The target is bacterial aspartate 1-decarboxylase: MQKQMLGGKIHRVTVTEACIDYPGSITIDKKLMDAADILPHEKVLIANLNNGSRIESYAIPGPAGSGVICLNGGAAKHGKAGDIIIILTFVVLTAAEAKRHKPKVVYVDAENRVVRRGK

The starting nanobody, numbered sequentially along its chain, is: QVQLVESGGGMVQPGGSLRLSCAASGFTLGKELMSWVRRAPGKGPEWVSYITIDGGHIIYADSVKGRFTISRDNAKNTLYLQMNSLKPEDTALYYCARYSIINFEPHYYWGQGTQVTVSS

Co-folded model of the target and the binder:
Amino acid sequence: MQKQMLGGKIHRVTVTEACIDYPGSITIDKKLMDAADILPHEKVLIANLNNGSRIESYAIPGPAGSGVICLNGGAAKHGKAGDIIIILTFVVLTAAEAKRHKPKVVYVDAENRVVRRGK
Amino acid sequence: QVQLVESGGGMVQPGGSLRLSCAASGFTLGKELMSWVRRAPGKGPEWVSYITIDGGHIIYADSVKGRFTISRDNAKNTLYLQMNSLKPEDTALYYCARYSIINFEPHYYWGQGTQVTVSS
């Protein structure tokens, strides 16, 4: 038996731009991707807290340390600059693996920079 | 072809100001994600500032916040970096950078850079 488990989570990050003219994807600051263990082209679920939209897309790395979060192409129809979103990935694990699994959860400041947990 | 030409660098004393310019050709600057990046001697690249396509979000590295201002003039297809209260640690080669997505891969375009030297 295999279970889908939360892999990575970027919690309450601010959309910086919506770019209709780019290919459908989400551009994510590479430092955020690394902290959440999100690979280029990995499937992500995007939950928009401002409008309630939930979409699937794939991650494209943006400039490291920039705080960029850009909704590209069709994703741009599901949010705008200033919206607060949650970016999620899921992994498929056996039940035994799931018991040992710990998701990578990333918290950010107002400029989408990684903050230390408990500070 | 796509070209980015930085200018406005030079030598300045601590506390001084400089305004960098980046003239873009071969693309419309106002429709692209633009940033400034710097490389200090013996260091890797450090992202300095970012401006969104619509200009609604402007983000600065903590080391320059409150001292540097990114802006652009779409009519002149030019990006700017106003640098105030300069410090010796701001000494670096400053690059204008364009970020694009082509064939679902990131592509970065860089100029030649303009040197900023802050010393007494």

All structures and effects on binding described here are model predictions, and none has been measured in the laboratory.

## Mutant 1: Asp54 and Tyr108

What does p.Asp54Lys + p.Tyr108Met do to the starting nanobody?

Result: Predicted affinity is about the same, and neither edit is kept. In CDR2, Asp54 sits near the like charge of target Glu17, whereas Lys54 packs against that residue and makes a backbone hydrogen bond to it. In CDR3, Met108 loses the tyrosine's contact with target Pro63, so a gain and a loss may cancel.

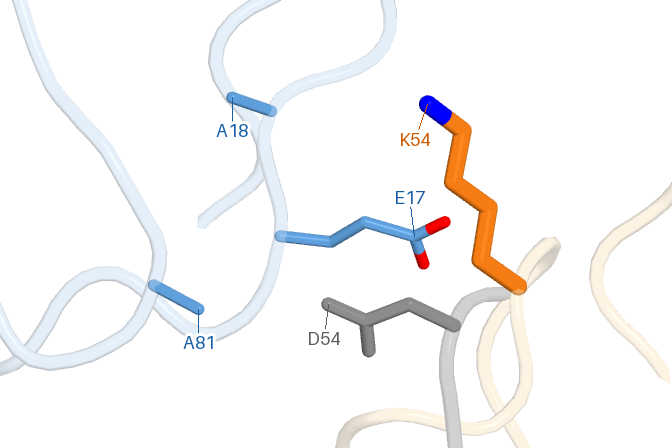
The edit p.Asp54Lys, with the old side chain in gray, the new one in orange, and target Glu17, Ala18 and Ala81 in blue. Each close-up shows one of several predicted models, with close polar atoms joined by dashes; the text goes by what most predictions agree on, which may be fewer bonds.

## Mutant 2: His57

How does the larger ring of p.His57Trp fare in CDR2?

Result: Predicted affinity increases greatly, making this the best design so far. His57 touches target Thr16 and Ala81 and hydrogen-bonds to the Gly82 backbone. Trp57 spreads across target Thr14, Thr16, Glu111 and Asn112 and bonds to the Ser66 backbone, while binder Tyr50 and Ile59 gain contacts nearby. The indole probably suits this patch by combining a broad face with a hydrogen-bond donor.

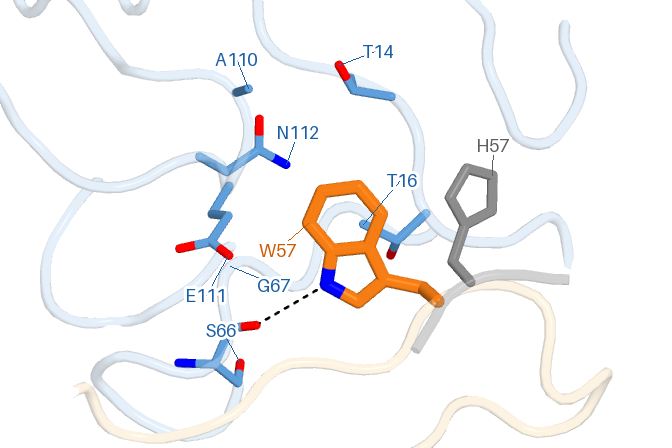
The edit p.His57Trp among target Thr14, Thr16, Ser66, Glu111 and Asn112.

## Mutant 3: Ile59

With Trp57 in place, what follows from p.Ile59Tyr?

Result: The calculation strongly disfavors it, so Ile59 stays. This CDR2 isoleucine rests against target Ser66 and Glu111. The mutant cannot be placed reliably on the target, so a preference for the smaller side chain is only an inference.

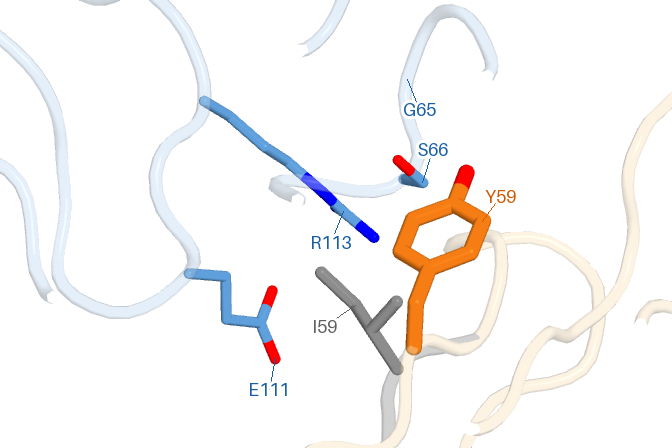
The edit p.Ile59Tyr laid onto the earlier design's pose, beside target Gly65, Ser66, Glu111 and Arg113.

## Mutant 4: Tyr99

What happens when p.Tyr99Asp puts a charge into CDR3?

Result: The modelled interaction gets much weaker, and the edit is dropped. Tyr99 lies against target Thr27, Gly62 and Pro63 and hydrogen-bonds to the Pro61 backbone. No trustworthy binding arrangement emerges with aspartate, plausibly because a short, charged group cannot replace the ring's packing.

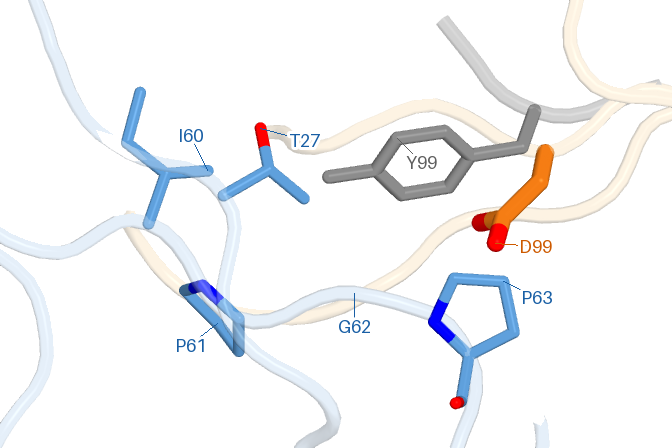
The edit p.Tyr99Asp overlaid on the earlier design's pose, with target Thr27, Pro61, Gly62 and Pro63.

## Mutant 5: Glu105

What is the effect of removing a CDR3 charge with p.Glu105Leu?

Result: Predicted affinity decreases, and Glu105 is retained. The glutamate hydrogen-bonds to target His41, which leucine only grazes. The likely cost is a polar bond lost with little packing in return.

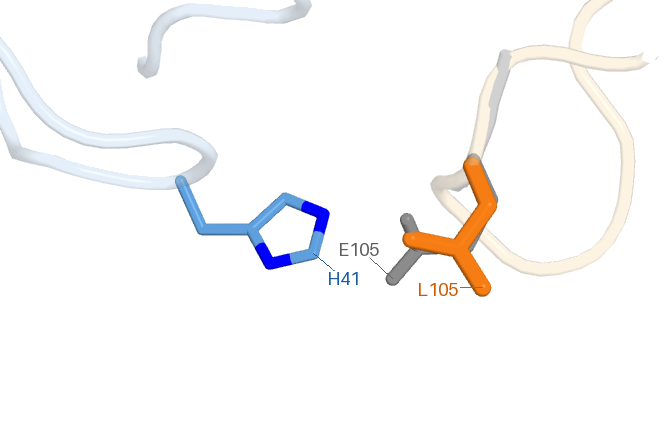
The edit p.Glu105Leu next to target His41.

## Mutant 6: Ile53 and Phe104

How does p.Ile53Arg + p.Phe104Asp, swapping hydrophobic residues for charged ones, compare?

Result: The pair is favored by the calculation and joins Trp57 in the best design so far. Ile53 in CDR2 already contacts target Glu17, but Arg53 adds a salt bridge to it and reaches Cys19. In CDR3, Asp104 gives up the phenylalanine's contact with target Pro23, keeps the backbone hydrogen bond to His41 and gains a hydrogen bond to Tyr58. Either edit, or both, could be responsible.

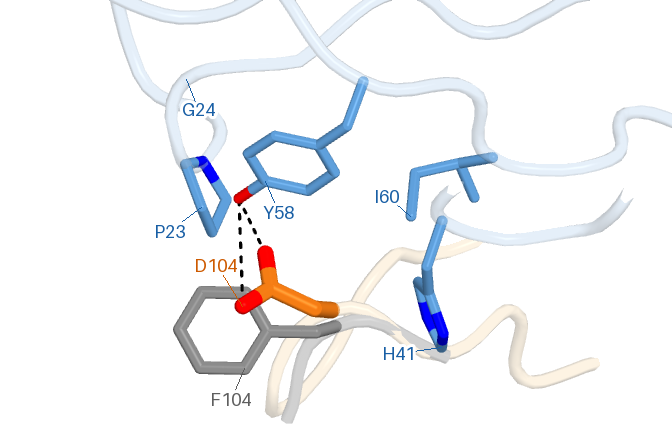
The edit p.Phe104Asp with target Pro23, His41 and Tyr58.

## Mutant 7: Thr52

What does the added bulk of p.Thr52Tyr do in CDR2?

Result: The modelled interaction gets weaker, so Thr52 remains. Threonine touches target Glu17, while tyrosine also reaches Thr16 and Val68. These wider contacts do not explain the decline.

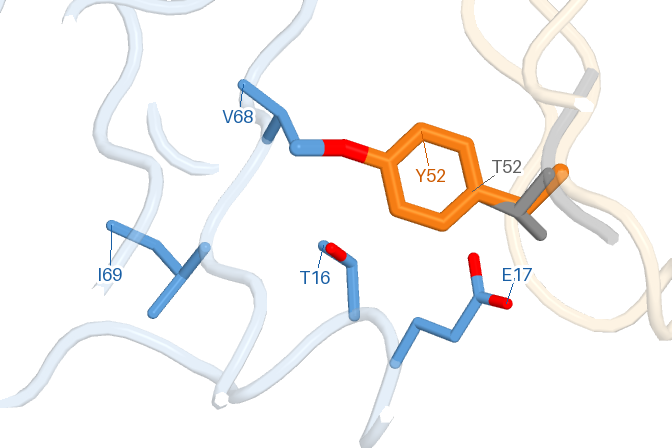
The edit p.Thr52Tyr near target Thr16, Glu17 and Val68.

## Mutant 8: Thr52 and Tyr99

Does p.Thr52Asn + p.Tyr99Phe change the prediction?

Result: The calculation has no clear preference, and the pair is set aside. Asn52 exchanges packing against target Glu17 for a hydrogen bond to the Thr16 backbone. Phe99 loses the bond to target Pro61 but still covers Thr27, Gly62 and Pro63. The ring seems to matter more than its hydroxyl, although Asn52 could be masking a loss.

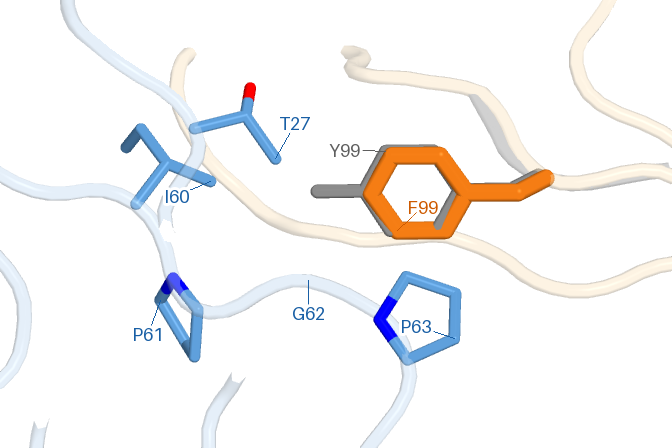
The edit p.Tyr99Phe with target Thr27, Pro61, Gly62 and Pro63.

## Mutant 9: Asp104

What if p.Asp104Asn turns this CDR3 acid into an amide?

Result: Predicted affinity holds roughly steady, and Asp104 stays. Asparagine preserves the backbone bond to target His41 and both the packing and the hydrogen bond with Tyr58, which suggests that the negative charge is dispensable.

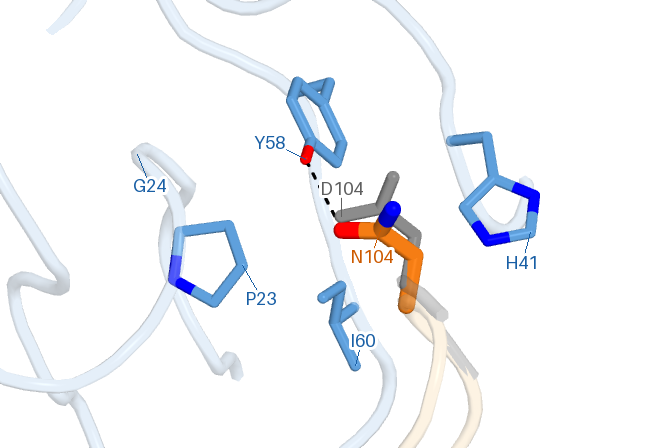
The edit p.Asp104Asn beside target His41 and Tyr58.

## Mutant 10: Ile59 and Glu105

How does the nanobody respond to p.Ile59Tyr + p.Glu105Ser?

Result: This combination is disfavored by the calculation and is not carried forward. Tyr59 touches target Gly65 and Ser66 but lacks the isoleucine's contact with Glu111. Ser105 scarcely reaches target His41, and the glutamate's hydrogen bond is gone. Both losses may contribute, in line with the single edits at these positions.

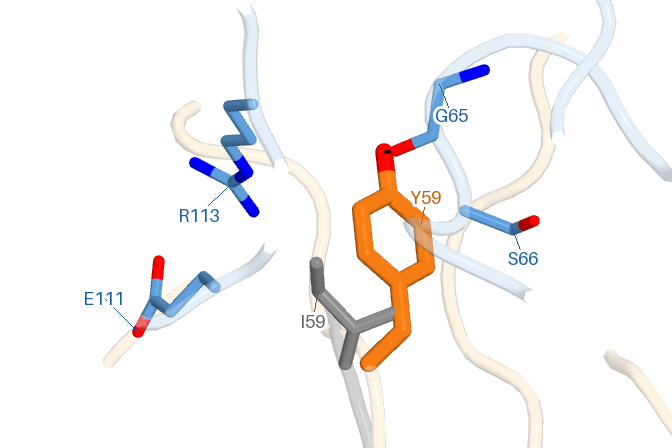
The edit p.Ile59Tyr among target Gly65, Ser66, Glu111 and Arg113.

## Mutant 11: Ser100

What comes of adding a ring to CDR3 with p.Ser100Tyr?

Result: The modelled interaction is essentially unchanged, so serine is kept. Ser100 only brushes target Tyr22, and tyrosine finds no lasting contact. This side chain appears to contribute little.

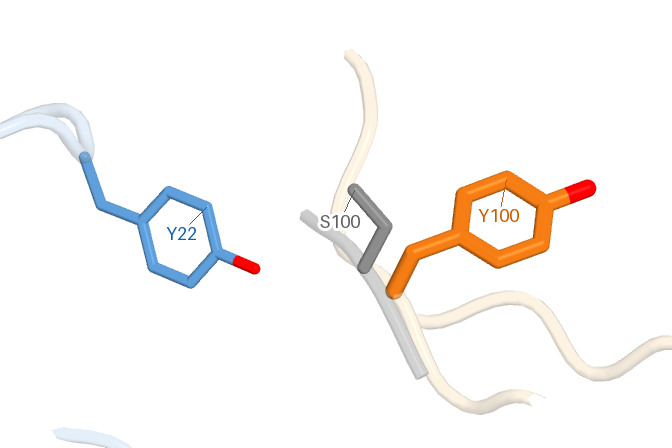
The edit p.Ser100Tyr and target Tyr22.

## Mutant 12: Asp104 again

How does the nonpolar side chain of p.Asp104Met compare?

Result: Predicted affinity stays level, and the edit is not adopted. Methionine loses the hydrogen bond to target Tyr58 but still packs there and keeps the backbone bond to His41. This tolerance hints that Arg53 supplies much of the gain in mutant 6, though that edit is never tested alone.

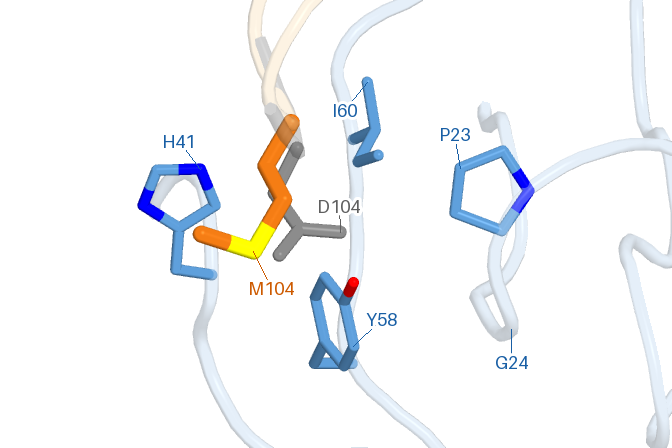
The edit p.Asp104Met near target Pro23, His41 and Tyr58.

## Mutant 13: Glu32

What does p.Glu32Phe do in CDR1?

Result: The modelled interaction gets stronger, and Phe32 enters the best design so far alongside Arg53, Trp57 and Asp104. Glu32 hydrogen-bonds to target Tyr22, whereas phenylalanine makes only glancing contact with it. The contacts leave the improvement unexplained.

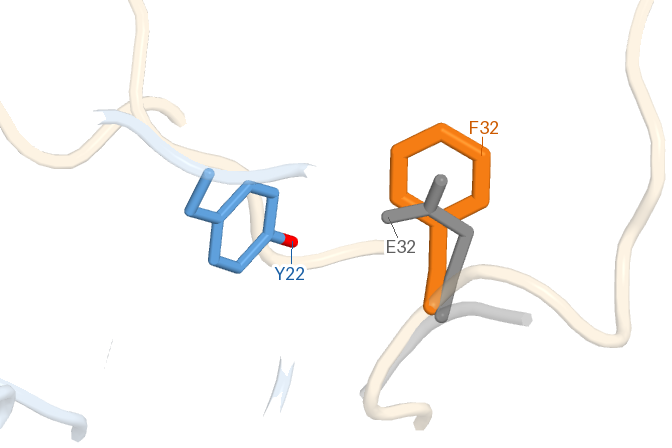
The edit p.Glu32Phe beside target Tyr22.

## Mutant 14: Trp57 and Asp104

Where does p.Trp57Glu + p.Asp104Phe leave the design?

Result: Predicted affinity decreases sharply, and both edits are discarded. Of the tryptophan's broad footprint, Glu57 keeps only target Thr16, and it brings a negative charge to the patch containing Glu111. Phe104 retains the backbone bond to target His41 but loses Tyr58. Position 57 is the likelier cause, since mutant 2 isolates the value of tryptophan with Phe104 present.

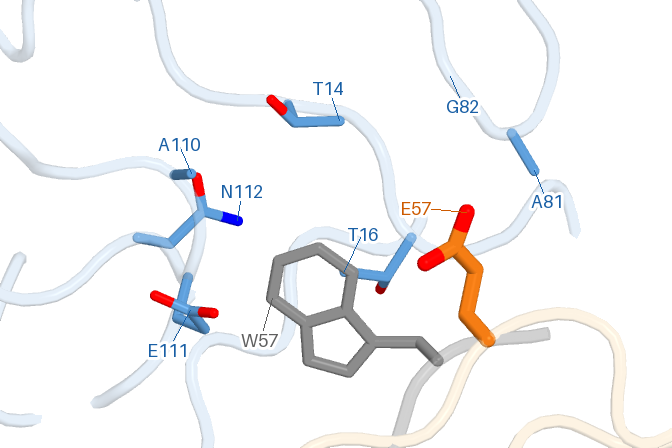
The edit p.Trp57Glu with target Thr14, Thr16, Glu111 and Asn112.

## Mutant 15: Ile101 and Asp104

How does p.Ile101Val + p.Asp104Ile play out in CDR3?

Result: The calculation disfavors the pair, leaving the best design so far as it is. Val101 keeps the contacts with target Tyr22 and Ile60 and adds Pro23. Ile104 packs against target His41 and Tyr58 without the hydrogen bond to Tyr58. Methionine loses that bond at no evident cost, so the contacts offer no clear cause, and neither edit can be singled out.

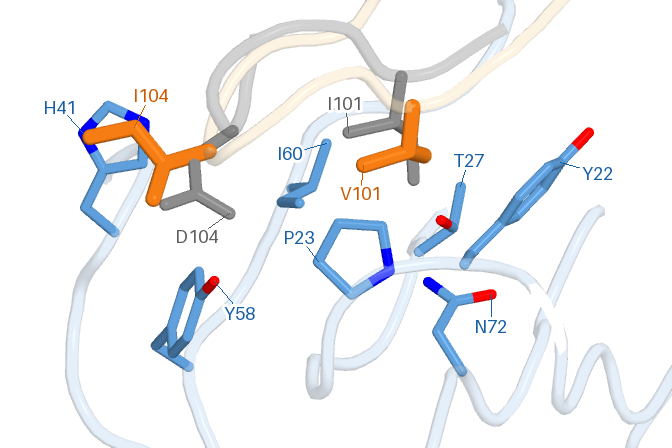
The edits p.Ile101Val + p.Asp104Ile among target Tyr22, Pro23, His41, Tyr58 and Ile60.

## Mutant 16: Leu33

What happens when p.Leu33Thr makes CDR1 more polar?

Result: Predicted affinity decreases, so Leu33 stays. Leucine sits against target Pro63, while threonine instead hydrogen-bonds to target Glu17. Nonpolar contact with the proline may be worth more than the new bond, even with the extra packing that binder Trp47 and Tyr50 gain.

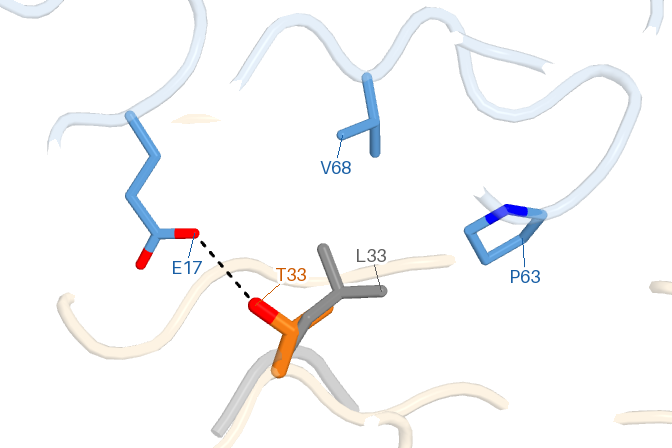
The edit p.Leu33Thr with target Glu17, Pro63 and Val68.

## Mutant 17: His107

Does p.His107Tyr in CDR3 make a difference?

Result: The modelled interaction is about as strong as before, and His107 is kept. Neither side chain contacts the target consistently, which probably explains the indifference.

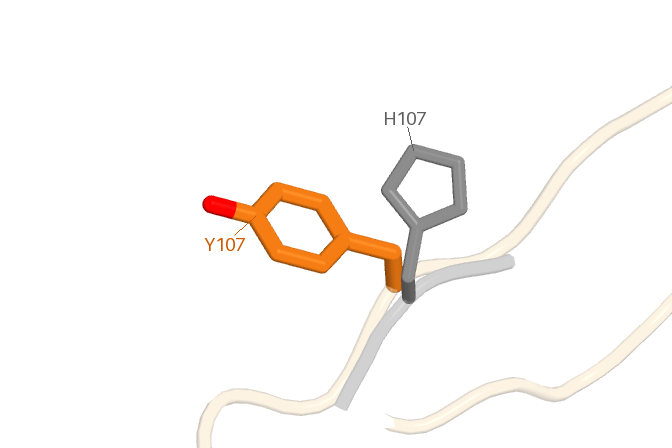
The edit p.His107Tyr, with no target residue close enough to be drawn.

## What do the predictions favor against this target?

The best design overall carries p.Glu32Phe + p.Ile53Arg + p.His57Trp + p.Phe104Asp, with a confidently modelled interface and a predicted affinity far above that of the start.

Its sequence is: QVQLVESGGGMVQPGGSLRLSCAASGFTLGKFLMSWVRRAPGKGPEWVSYITRDGGWIIYADSVKGRFTISRDNAKNTLYLQMNSLKPEDTALYYCARYSIINDEPHYYWGQGTQVTVSS

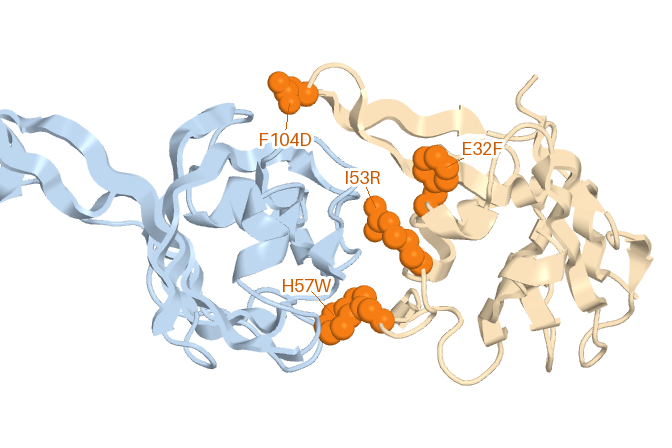
The whole final complex, with the target in pale blue, the binder in pale orange and the side chains that differ from the start as orange spheres.

In CDR2, the predictions favor tryptophan at 57, spanning target Thr14, Thr16, Glu111 and Asn112, with isoleucine beside it at 59. Arginine at 53 complements target Glu17, although its benefit is seen only in a paired edit.

Around target Pro63, they favor nonpolar packing from an aromatic ring at binder position 99 and leucine at 33. Binder Glu105 supplies a hydrogen bond to target His41, and phenylalanine is preferred to glutamate at binder position 32 for reasons that remain unclear. There is more freedom at binder position 104, where aspartate, asparagine and methionine fare alike, and at 100 and 107, which both accept tyrosine.

On the binder, the calculations argue against replacing the rings at 57 or 99 with acids, putting tyrosine at 52 or 59, exchanging Leu33 for threonine, or giving 105 a side chain that loses the bond to target His41.